# Mutating a minibinder against a Bifidobacterium DUF4135 protein

Target, a DUF4135 domain-containing protein from Bifidobacterium catenulatum (possibly a single domain): MSDERQLIAEGFVSALASEAVAADSMGGDPHNGGSRVLTVSYSNGDKVMYKPRDCGAYDFYHGFIRIINESKFQPFPLLSPKSLTKLDYGWVEYIPTAAHAVDLSSYEIQMGSVLAVCHALGSSDMHMDNIIVSVYGPVPIDLETIAQNRSLFL

Starting minibinder, 87 residues: SILKSEKELEELLEQAEKAKSESEKKELGDKIIEVLEEDLKDFIDEFEEAEENGEDVEKFYDEYEEMLDEILEILLRFYNHYRKARQ

The predicted pose of the binder on its target:
């Protein structure tokens, strides 16, 4: 099954997405001989991110966040980007940034939860520069390193 | 362990370590998440029952924290098996 058909089937882009019309470099670190993170834009306005690296950490984080969002002890749902993880690369859900969240008080509670999760994962490098603001709450990005520190100690 | 399904989770993790295909690993990962969700739901149901009965529920906050640590550990172990197979 082609990547594009999988992206549609899993809801990364609409089935009405007609054609990719742009691929914008996000800058980023050229770890693999110049490979870059790209934001791919479609003619209908849909976007998805291409990462030329293993995206399994996104699957891990998404699974954890999905579980804790079912808890009554998590009063406001946390956001996590989905990934379509391939062997040497992956696609990651595009999350639009916002100047501020719609609800500031829920945002502050959500941020506390995100920081606590990142701390529990041993990710001392996780800080405000790695967390973007969306209209529905904070979203951690660049998750590729988040699980590695904990596995070193296990 | 706080997780009621610890034995089943250990078996699923063992199967994930031995799995040969991406499809099989994905299926096992989905199952692990389902089992963890069920265990969390059972925990929440116990909390709600204690609360309705007027019992002291303060212990559940410490137990919840421990349960989250265990869930995180299970998912990290699965992720590490998945990474080894892909690399």
């Amino acid at each position: 099954m082609s990547d594009e058909r999988q992206l549609i089937a899993e809801g990364f882009v609409s089935a009405l997405a007609s054609e990719a019309v742009a691929a914008d470099s996000m800058g980023g670190d050229p770890h693999n001989g110049g490979s870059r993170v790209l934001t791919v834009s479609y003619s209908n306005g849909d976007k998805v991110m291409y990462k030329p690296r293993d995206c399994g950490a996104y699957d891990f984080y998404h699974g954890f966040i999905r579980i804790i969002n079912e808890s009554k002890f998590q009063p406001f749902p946390l956001l996590s980007p989905k990934s379509l993880t391939k062997l040497d690369y992956g696609w990651v859900e595009y999350i639009p940034t916002a100047a501020h969240a719609v609800d500031l008080s829920s945002y502050e509670i959500q941020m506390g939860s995100v920081l606590a999760v990142c701390h529990a994962l041993g990710s001392s490098d996780m800080h405000m520069d790695n967390i973007i603001v969306s209209v529905y709450g904070p979203v951690p990005i660049d998750l590729e390193t988040i699980a590695q520190n904990r596995s070193l100690f296990l | 362990s706080i997780l009621k399904s610890e034995k089943e989770l250990e078996e699923l993790l063992e199967q994930a370590e031995k799995a040969k295909s991406e499809s099989e690993k994905k299926e096992l990962g989905d199952k692990i998440i389902e089992v963890l969700e069920e265990d969390l739901k059972d925990f929440i149901d116990e909390f709600e029952e204690a609360e309705e009965n007027g019992e002291d529920v303060e212990k559940f906050y410490d137990e919840y924290e421990e349960m989250l640590d265990e869930i995180l550990e299970i998912l990290l172990r699965f992720y590490n098996h998945y990474r080894k197979a892909r690399q």

The site centers on a target helix bearing hydrophobic Phe60, Phe64 and Ile67, followed by a loop with Ser71, Lys72 and Phe73. The binder meets it with its second and third helices. All structures and outcomes here are computed predictions, and none has been measured experimentally.

Each candidate mutates the binder and is compared with the current lead, initially the starting design.

## Ile44→Asp

Binder Ile44, in helix 2, rests against the target's Lys72 and Phe73. What happens with aspartate there?

Predicted affinity increases greatly, and this becomes the current lead. Asp44 gives up target Phe73 but hydrogen-bonds to target Ser71 and the backbone of Lys72. A short polar side chain probably satisfies loop groups that isoleucine cannot.

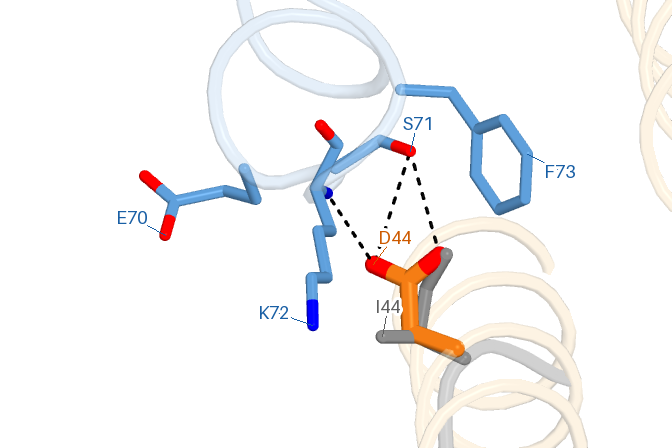
Ile44→Asp beside target Ser71, Lys72 and Phe73, with the old side chain gray, the new one orange and target residues blue. Dashes in these pictures mark polar contacts in a single prediction; a bond that most other predictions lack is treated as absent in the text.

## Leu76→Met

In helix 3, binder Leu76 touches target Phe60, Leu121 and Leu152. How does a more flexible hydrophobic residue compare?

The swap is predicted to be neutral, so the lead stands. Met76 retains only the Phe60 contact, suggesting that the others contribute little.

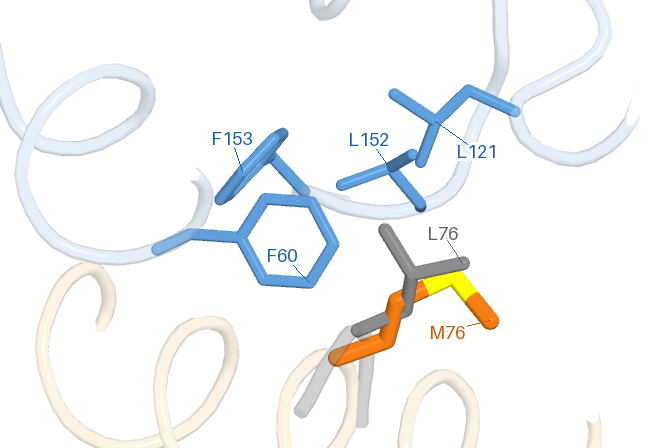
Leu76→Met with target Phe60, Leu121, Leu152 and Phe153.

## Leu36→Phe/Leu72→Tyr

Binder Leu36 lies against target Ile67, while binder Leu72 sits among target Phe60, Phe64, Ala120 and Leu121. What do aromatic rings do here?

Predicted affinity decreases sharply, and the pair is dropped. The complex cannot be modelled reliably, so its contacts offer no explanation. Crowding by either ring is possible.

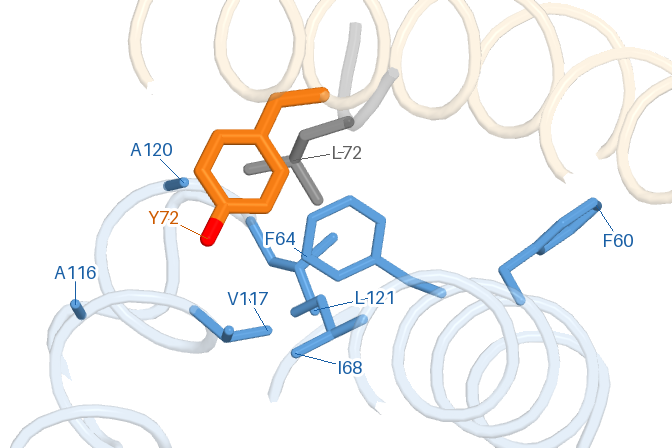
Leu72→Tyr amid target Phe60, Phe64, Ala120 and Leu121.

## Glu51→Tyr

Binder Glu51 pairs with target Lys72 in the starting design but has no lasting target contact in the current lead. Does tyrosine change anything?

Predicted affinity is essentially unchanged, and glutamate stays. Tyr51 also finds no stable partner, probably because it lies beyond the interface's edge.

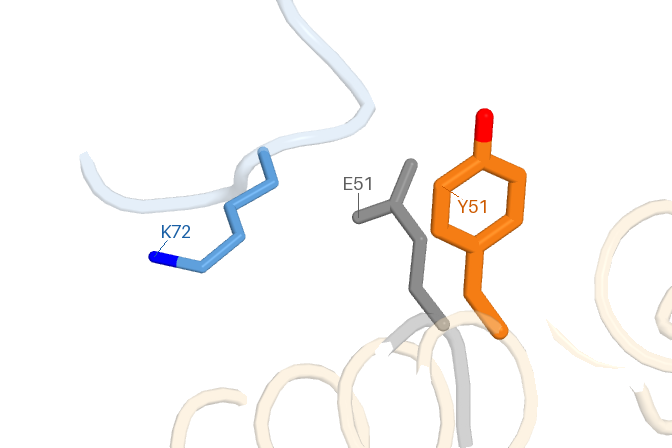
Glu51→Tyr near target Lys72.

## Leu75→Tyr/Arg86→Trp

Binder Leu75 contacts target Phe60 and Phe64. Binder Arg86 forms a salt bridge with target Asp54, hydrogen-bonds to the backbone of Lys86 and Leu87, and touches Leu87. How do two aromatics fare?

They are predicted to be strongly deleterious and are discarded. Tyr75 adds contact with target Gly63 and hydrogen bonds to the backbone of Asp59 and Phe60, while Trp86 merely leans on Asp54. Losing the arginine's polar bonds, or forcing a larger residue against the target helix, may outweigh those additions.

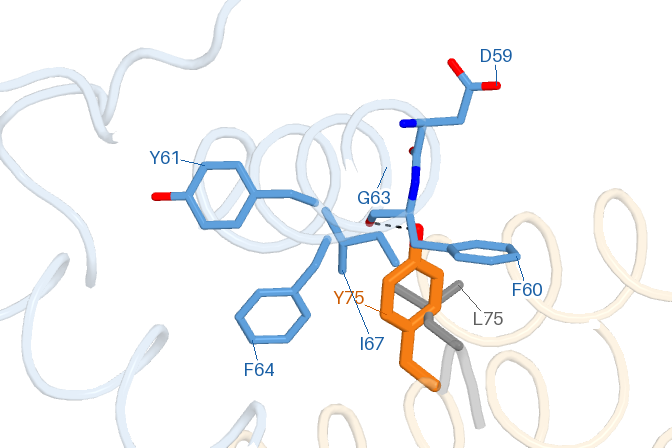
Leu75→Tyr against target Asp59, Phe60, Gly63 and Phe64.

## Leu72→Phe/Leu76→Lys/Arg83→Leu

Binder Leu72 and Leu76 share the hydrophobic patch around target Phe60 and Leu121, and binder Arg83 forms a salt bridge with target Asp54. What follows from replacing all three?

Predicted affinity decreases, leaving the lead in place. Phe72 keeps target Phe60 and Phe64 but loses Ala120 and Leu121. Lys76 only grazes target Phe60 and Leu154, and Leu83 hardly reaches Asp54. Poorer fit, a charge near a hydrophobic surface and the missing salt bridge could each contribute.

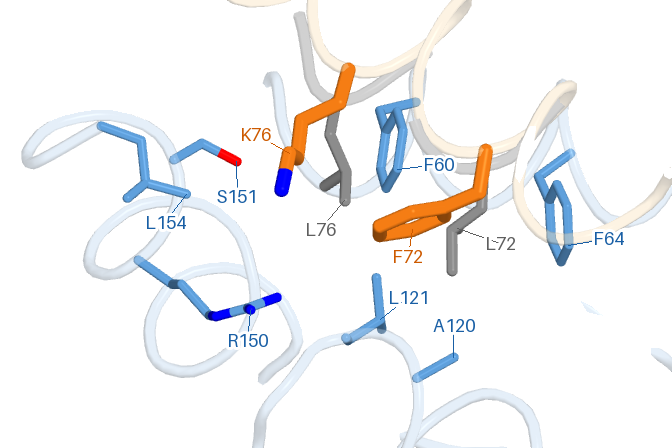
Leu72→Phe/Leu76→Lys with target Phe60, Phe64, Ala120, Leu121 and Leu154.

## Leu40→Tyr/Leu72→Ile

Binder Leu40 touches target Ile67 and Ser71, and binder Leu72 occupies the patch beside target Phe60 and Phe64. What comes of enlarging one and reshaping the other?

The combination is predicted to be deleterious and is set aside. Tyr40 additionally reaches target Ile68, and Ile72 trades target Ala120 for Arg150. Binder Phe43 and Tyr61 both lose target Phe73, so one or both mutations may shift how the helices sit.

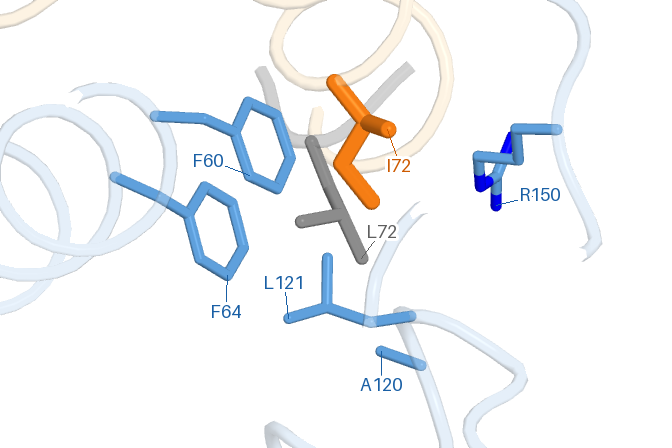
Leu72→Ile among target Phe60, Phe64, Ala120, Leu121 and Arg150.

## Glu51→Arg/Tyr64→Phe

Binder Glu51 has no regular target partner, while binder Tyr64 rests on target Phe73. What is the effect of reversing a charge and removing a hydroxyl?

Predicted affinity falls, and neither mutation is kept. Arg51 makes no lasting contact, and the binder's new phenylalanine touches target Ser71 as well as Phe73. These contacts do not explain the decrease.

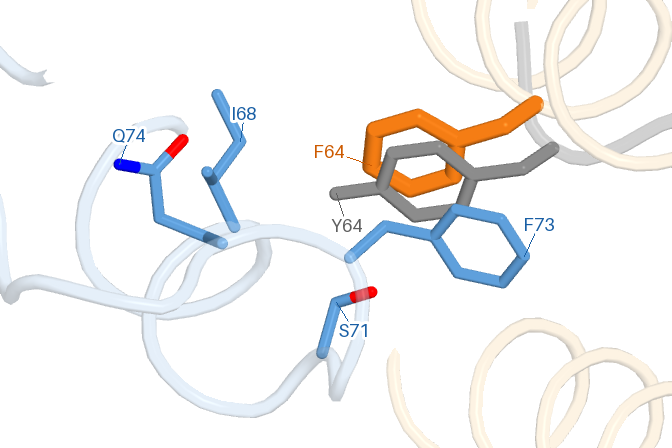
Binder Tyr64→Phe near target Ile68, Ser71, Phe73 and Gln74.

## Asp44→Gly/Leu72→Tyr

Binder Asp44 hydrogen-bonds to the target's Ser71–Lys72 loop, and binder Leu72 contacts target Phe60, Phe64, Ala120 and Leu121. How does the design respond to glycine and tyrosine?

A large decrease in affinity is predicted, so the lead holds. Gly44 loses the hydrogen bonds and just brushes target Lys72. Tyr72 keeps only Ala120, and binder Leu76 comes away from target Phe60 and Leu121. Both regions appear to loosen, and their shares of the loss cannot be separated.

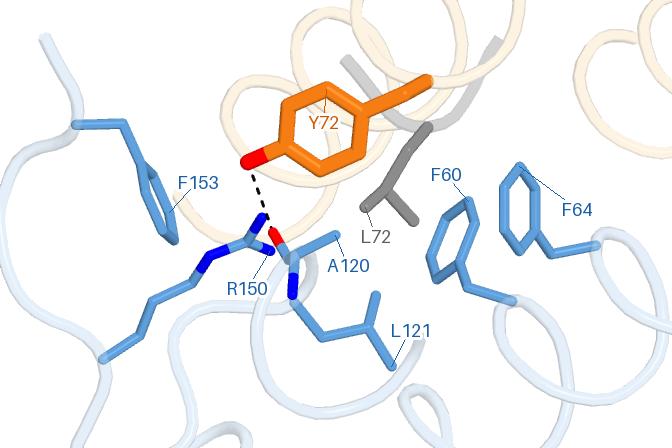
Leu72→Tyr with target Phe60, Phe64, Ala120 and Leu121.

## Glu22→Leu/Leu40→Val

Binder Glu22, in helix 2, only skims target Leu87, whereas binder Leu40 lies against target Ile67 and Ser71. What do leucine and valine bring?

Predicted affinity increases, making this the current lead. Leu22 has no stable target contact, and Val40 touches target Glu70 and Ser71. Binder Lys41 gains a salt bridge with target Glu70, and binder Leu75 reaches target Ile67. The smaller valine may let the helices settle differently, although neither mutation is tested alone.

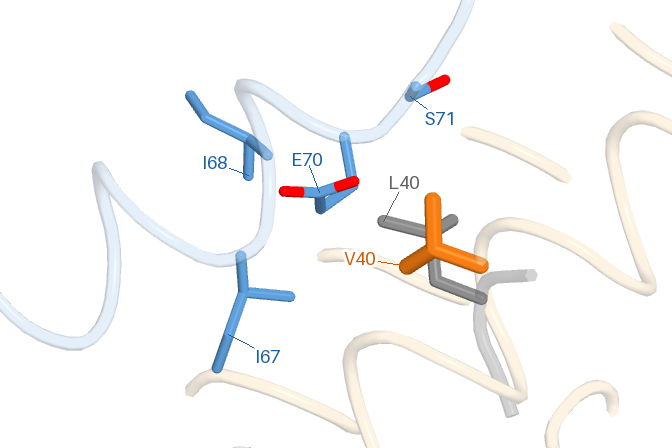
Leu40→Val beside target Ile67, Glu70 and Ser71.

## Val40→Ile/Leu75→Ala

Binder Val40 meets target Glu70 and Ser71, and binder Leu75 spans target Phe60, Phe64 and Ile67. What if the first grows and the second shrinks?

The pair is predicted to be highly deleterious and is not adopted. Ile40 trades target Glu70 for Ile67, and binder Lys41 loses its salt bridge. Ala75 reaches only target Phe60, probably leaving hydrophobic surface uncovered. Either effect could matter.

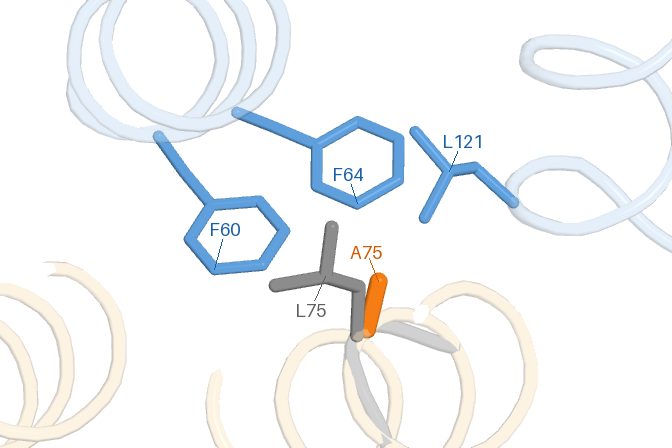
Leu75→Ala near target Phe60, Phe64 and Leu121, with the old binder overlaid on the new pose.

## Lys26→Gln

Binder Lys26, in helix 2, has no persistent contact with the target. Does its charge matter?

Removing it is predicted to be neutral, and the lead is unchanged. Gln26 likewise stays clear of the target, which probably explains the indifference.

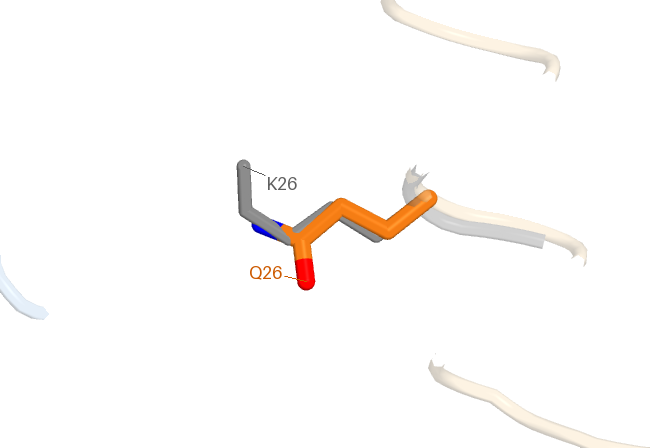
Lys26→Gln, with no target residue close enough to draw.

## Glu48→Asn/Lys84→Glu

Binder Glu48 forms a salt bridge with target Lys72, while binder Lys84 has no consistent target partner. What happens when both charges change?

Predicted affinity stays about level, and the lead remains. Asn48 hydrogen-bonds to target Lys72, binder Phe47 gains contact with that lysine, and Glu84 finds no partner. A neutral hydrogen bond may be an adequate substitute for this salt bridge.

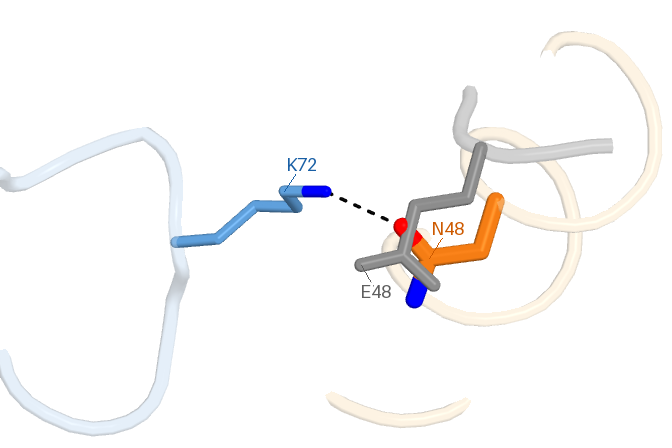
Glu48→Asn beside target Lys72.

## Phe43→Trp/Asp44→Gln

Binder Phe43 leans on target Phe73, and Asp44 next door bonds to target Ser71 and the Lys72 backbone. How do larger side chains compare?

Predicted affinity decreases, so both are left behind. Trp43 and Gln44 preserve their predecessors' contacts, though binder Leu72 loses target Phe60. Extra bulk at the loop might displace the binder, but the contacts give no clear cause.

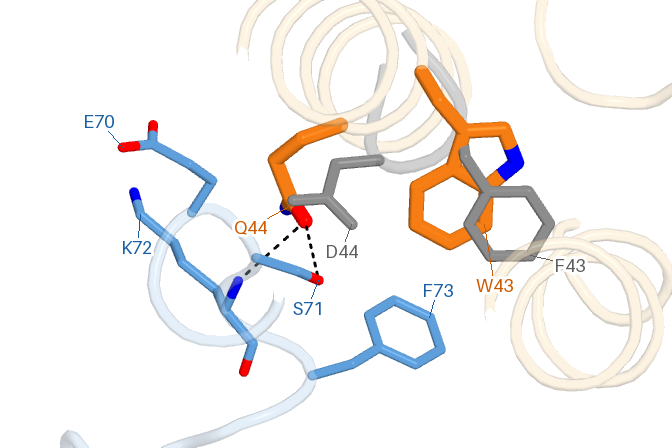
Phe43→Trp/Asp44→Gln with target Glu70, Ser71, Lys72 and Phe73.

## Asp44→Glu/Tyr61→Asp

Binder Asp44 hydrogen-bonds to the target loop, and binder Tyr61 touches its Phe73. What results from a longer acid at 44 and a new acid at 61?

This candidate is predicted to be deleterious and goes no further. Glu44 keeps the hydrogen bonds and reaches target Phe73, but Asp61 scarcely touches that ring. The salt bridge from binder Lys41 to target Glu70 also disappears. Lost aromatic packing or the longer acid's geometry could be responsible.

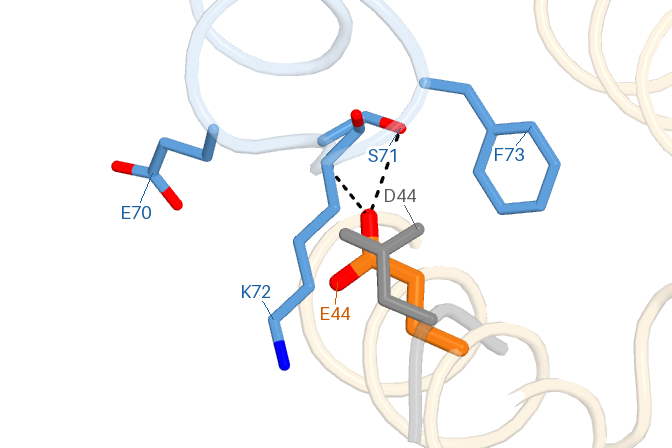
Asp44→Glu beside target Glu70, Ser71, Lys72 and Phe73.

## Glu37→Ile/Glu48→Asp/Leu76→Met

Binder Glu37 forms a salt bridge with target Arg66 and touches Ile67, but also sits near the like-charged Glu70. Binder Glu48 pairs with target Lys72, and Leu76 contacts target Phe60. How do these three mutations fare together?

They are predicted to be beneficial and give the new current lead. Ile37 loses the salt bridge but lies against target Ile67 and Glu70 without charge repulsion. Asp48 keeps its pairing, and Met76 touches target Phe60 and Leu152. Since Leu76→Met alone is neutral in an earlier lead, relief of repulsion is a plausible explanation, though no candidate isolates it.

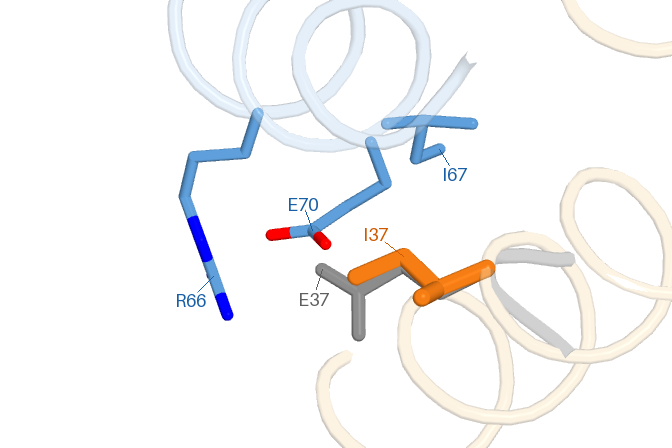
Glu37→Ile with target Arg66, Ile67 and Glu70.

## Asp44→Tyr

Binder Asp44 still bonds to target Ser71 and the Lys72 backbone. What does tyrosine do in its place?

Predicted affinity decreases steeply, and aspartate is retained. Tyr44 touches target Ser71, Lys72 and Phe73 but makes neither hydrogen bond. As with the original isoleucine, packing seems a poor substitute for a compact polar partner.

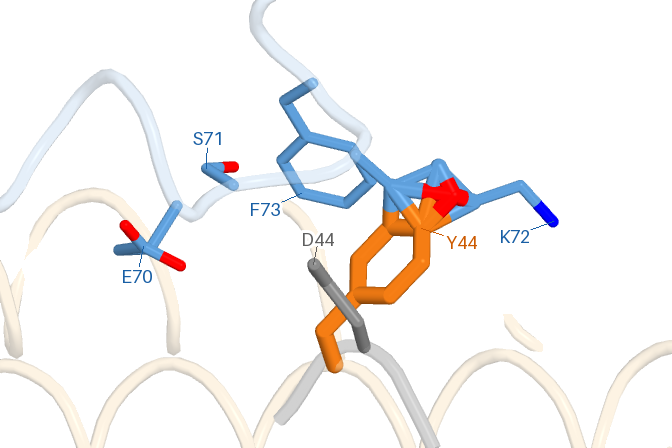
Asp44→Tyr against target Ser71, Lys72 and Phe73.

## The final design

The best design overall carries Glu22→Leu/Glu37→Ile/Leu40→Val/Ile44→Asp/Glu48→Asp/Leu76→Met. Its predicted affinity is far above that of the start, and its interface is modelled with confidence.

Final sequence: SILKSEKELEELLEQAEKAKSLSEKKELGDKIIEVLIEDVKDFDDEFDEAEENGEDVEKFYDEYEEMLDEILEILMRFYNHYRKARQ

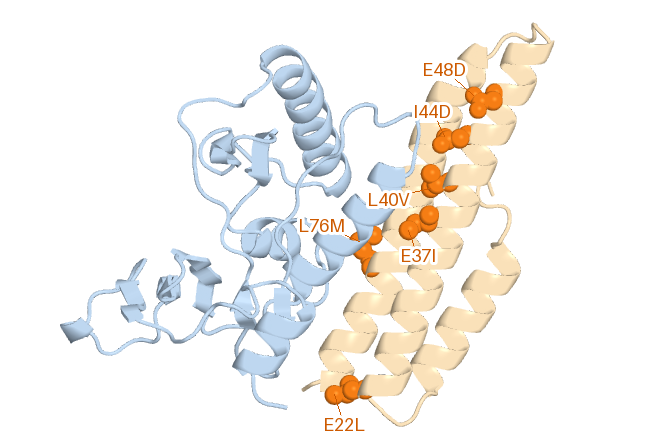
The final complex, with the target pale blue, the binder pale orange and side chains that differ from the start as orange spheres.

## What this target wants from a binder

The predictions most clearly favor aspartate at binder position 44, hydrogen-bonding to target Ser71 and the Lys72 backbone. Isoleucine and tyrosine do much worse in direct comparisons. Glutamine and glutamate keep the bonds yet appear only in poorer double mutants.

Against the target's Phe60 and Phe64, the predictions favor leucine at binder positions 72 and 75. Every candidate replacing either loses predicted affinity, always alongside other mutations. Position 76 accepts leucine or methionine. Binder Ile33, Leu36 and Ile71 cover target Ile67, while aromatic residues at 43, 47, 61 and 64 surround target Phe73.

Near target Glu70, the favored arrangement is hydrophobic Ile37, small Val40 and positive Lys41, although these features are never tested separately. Binder position 48 suits an acid or asparagine facing target Lys72, and arginines at 83 and 86 lie beside target Asp54. Positions 26, 51 and 84 appear to contribute little direct contact.

On these predictions, avoid hydrophobic bulk at 44, and be wary of aromatics at 72 or 75, alanine at 75, lysine at 76 and removal of the arginines near target Asp54.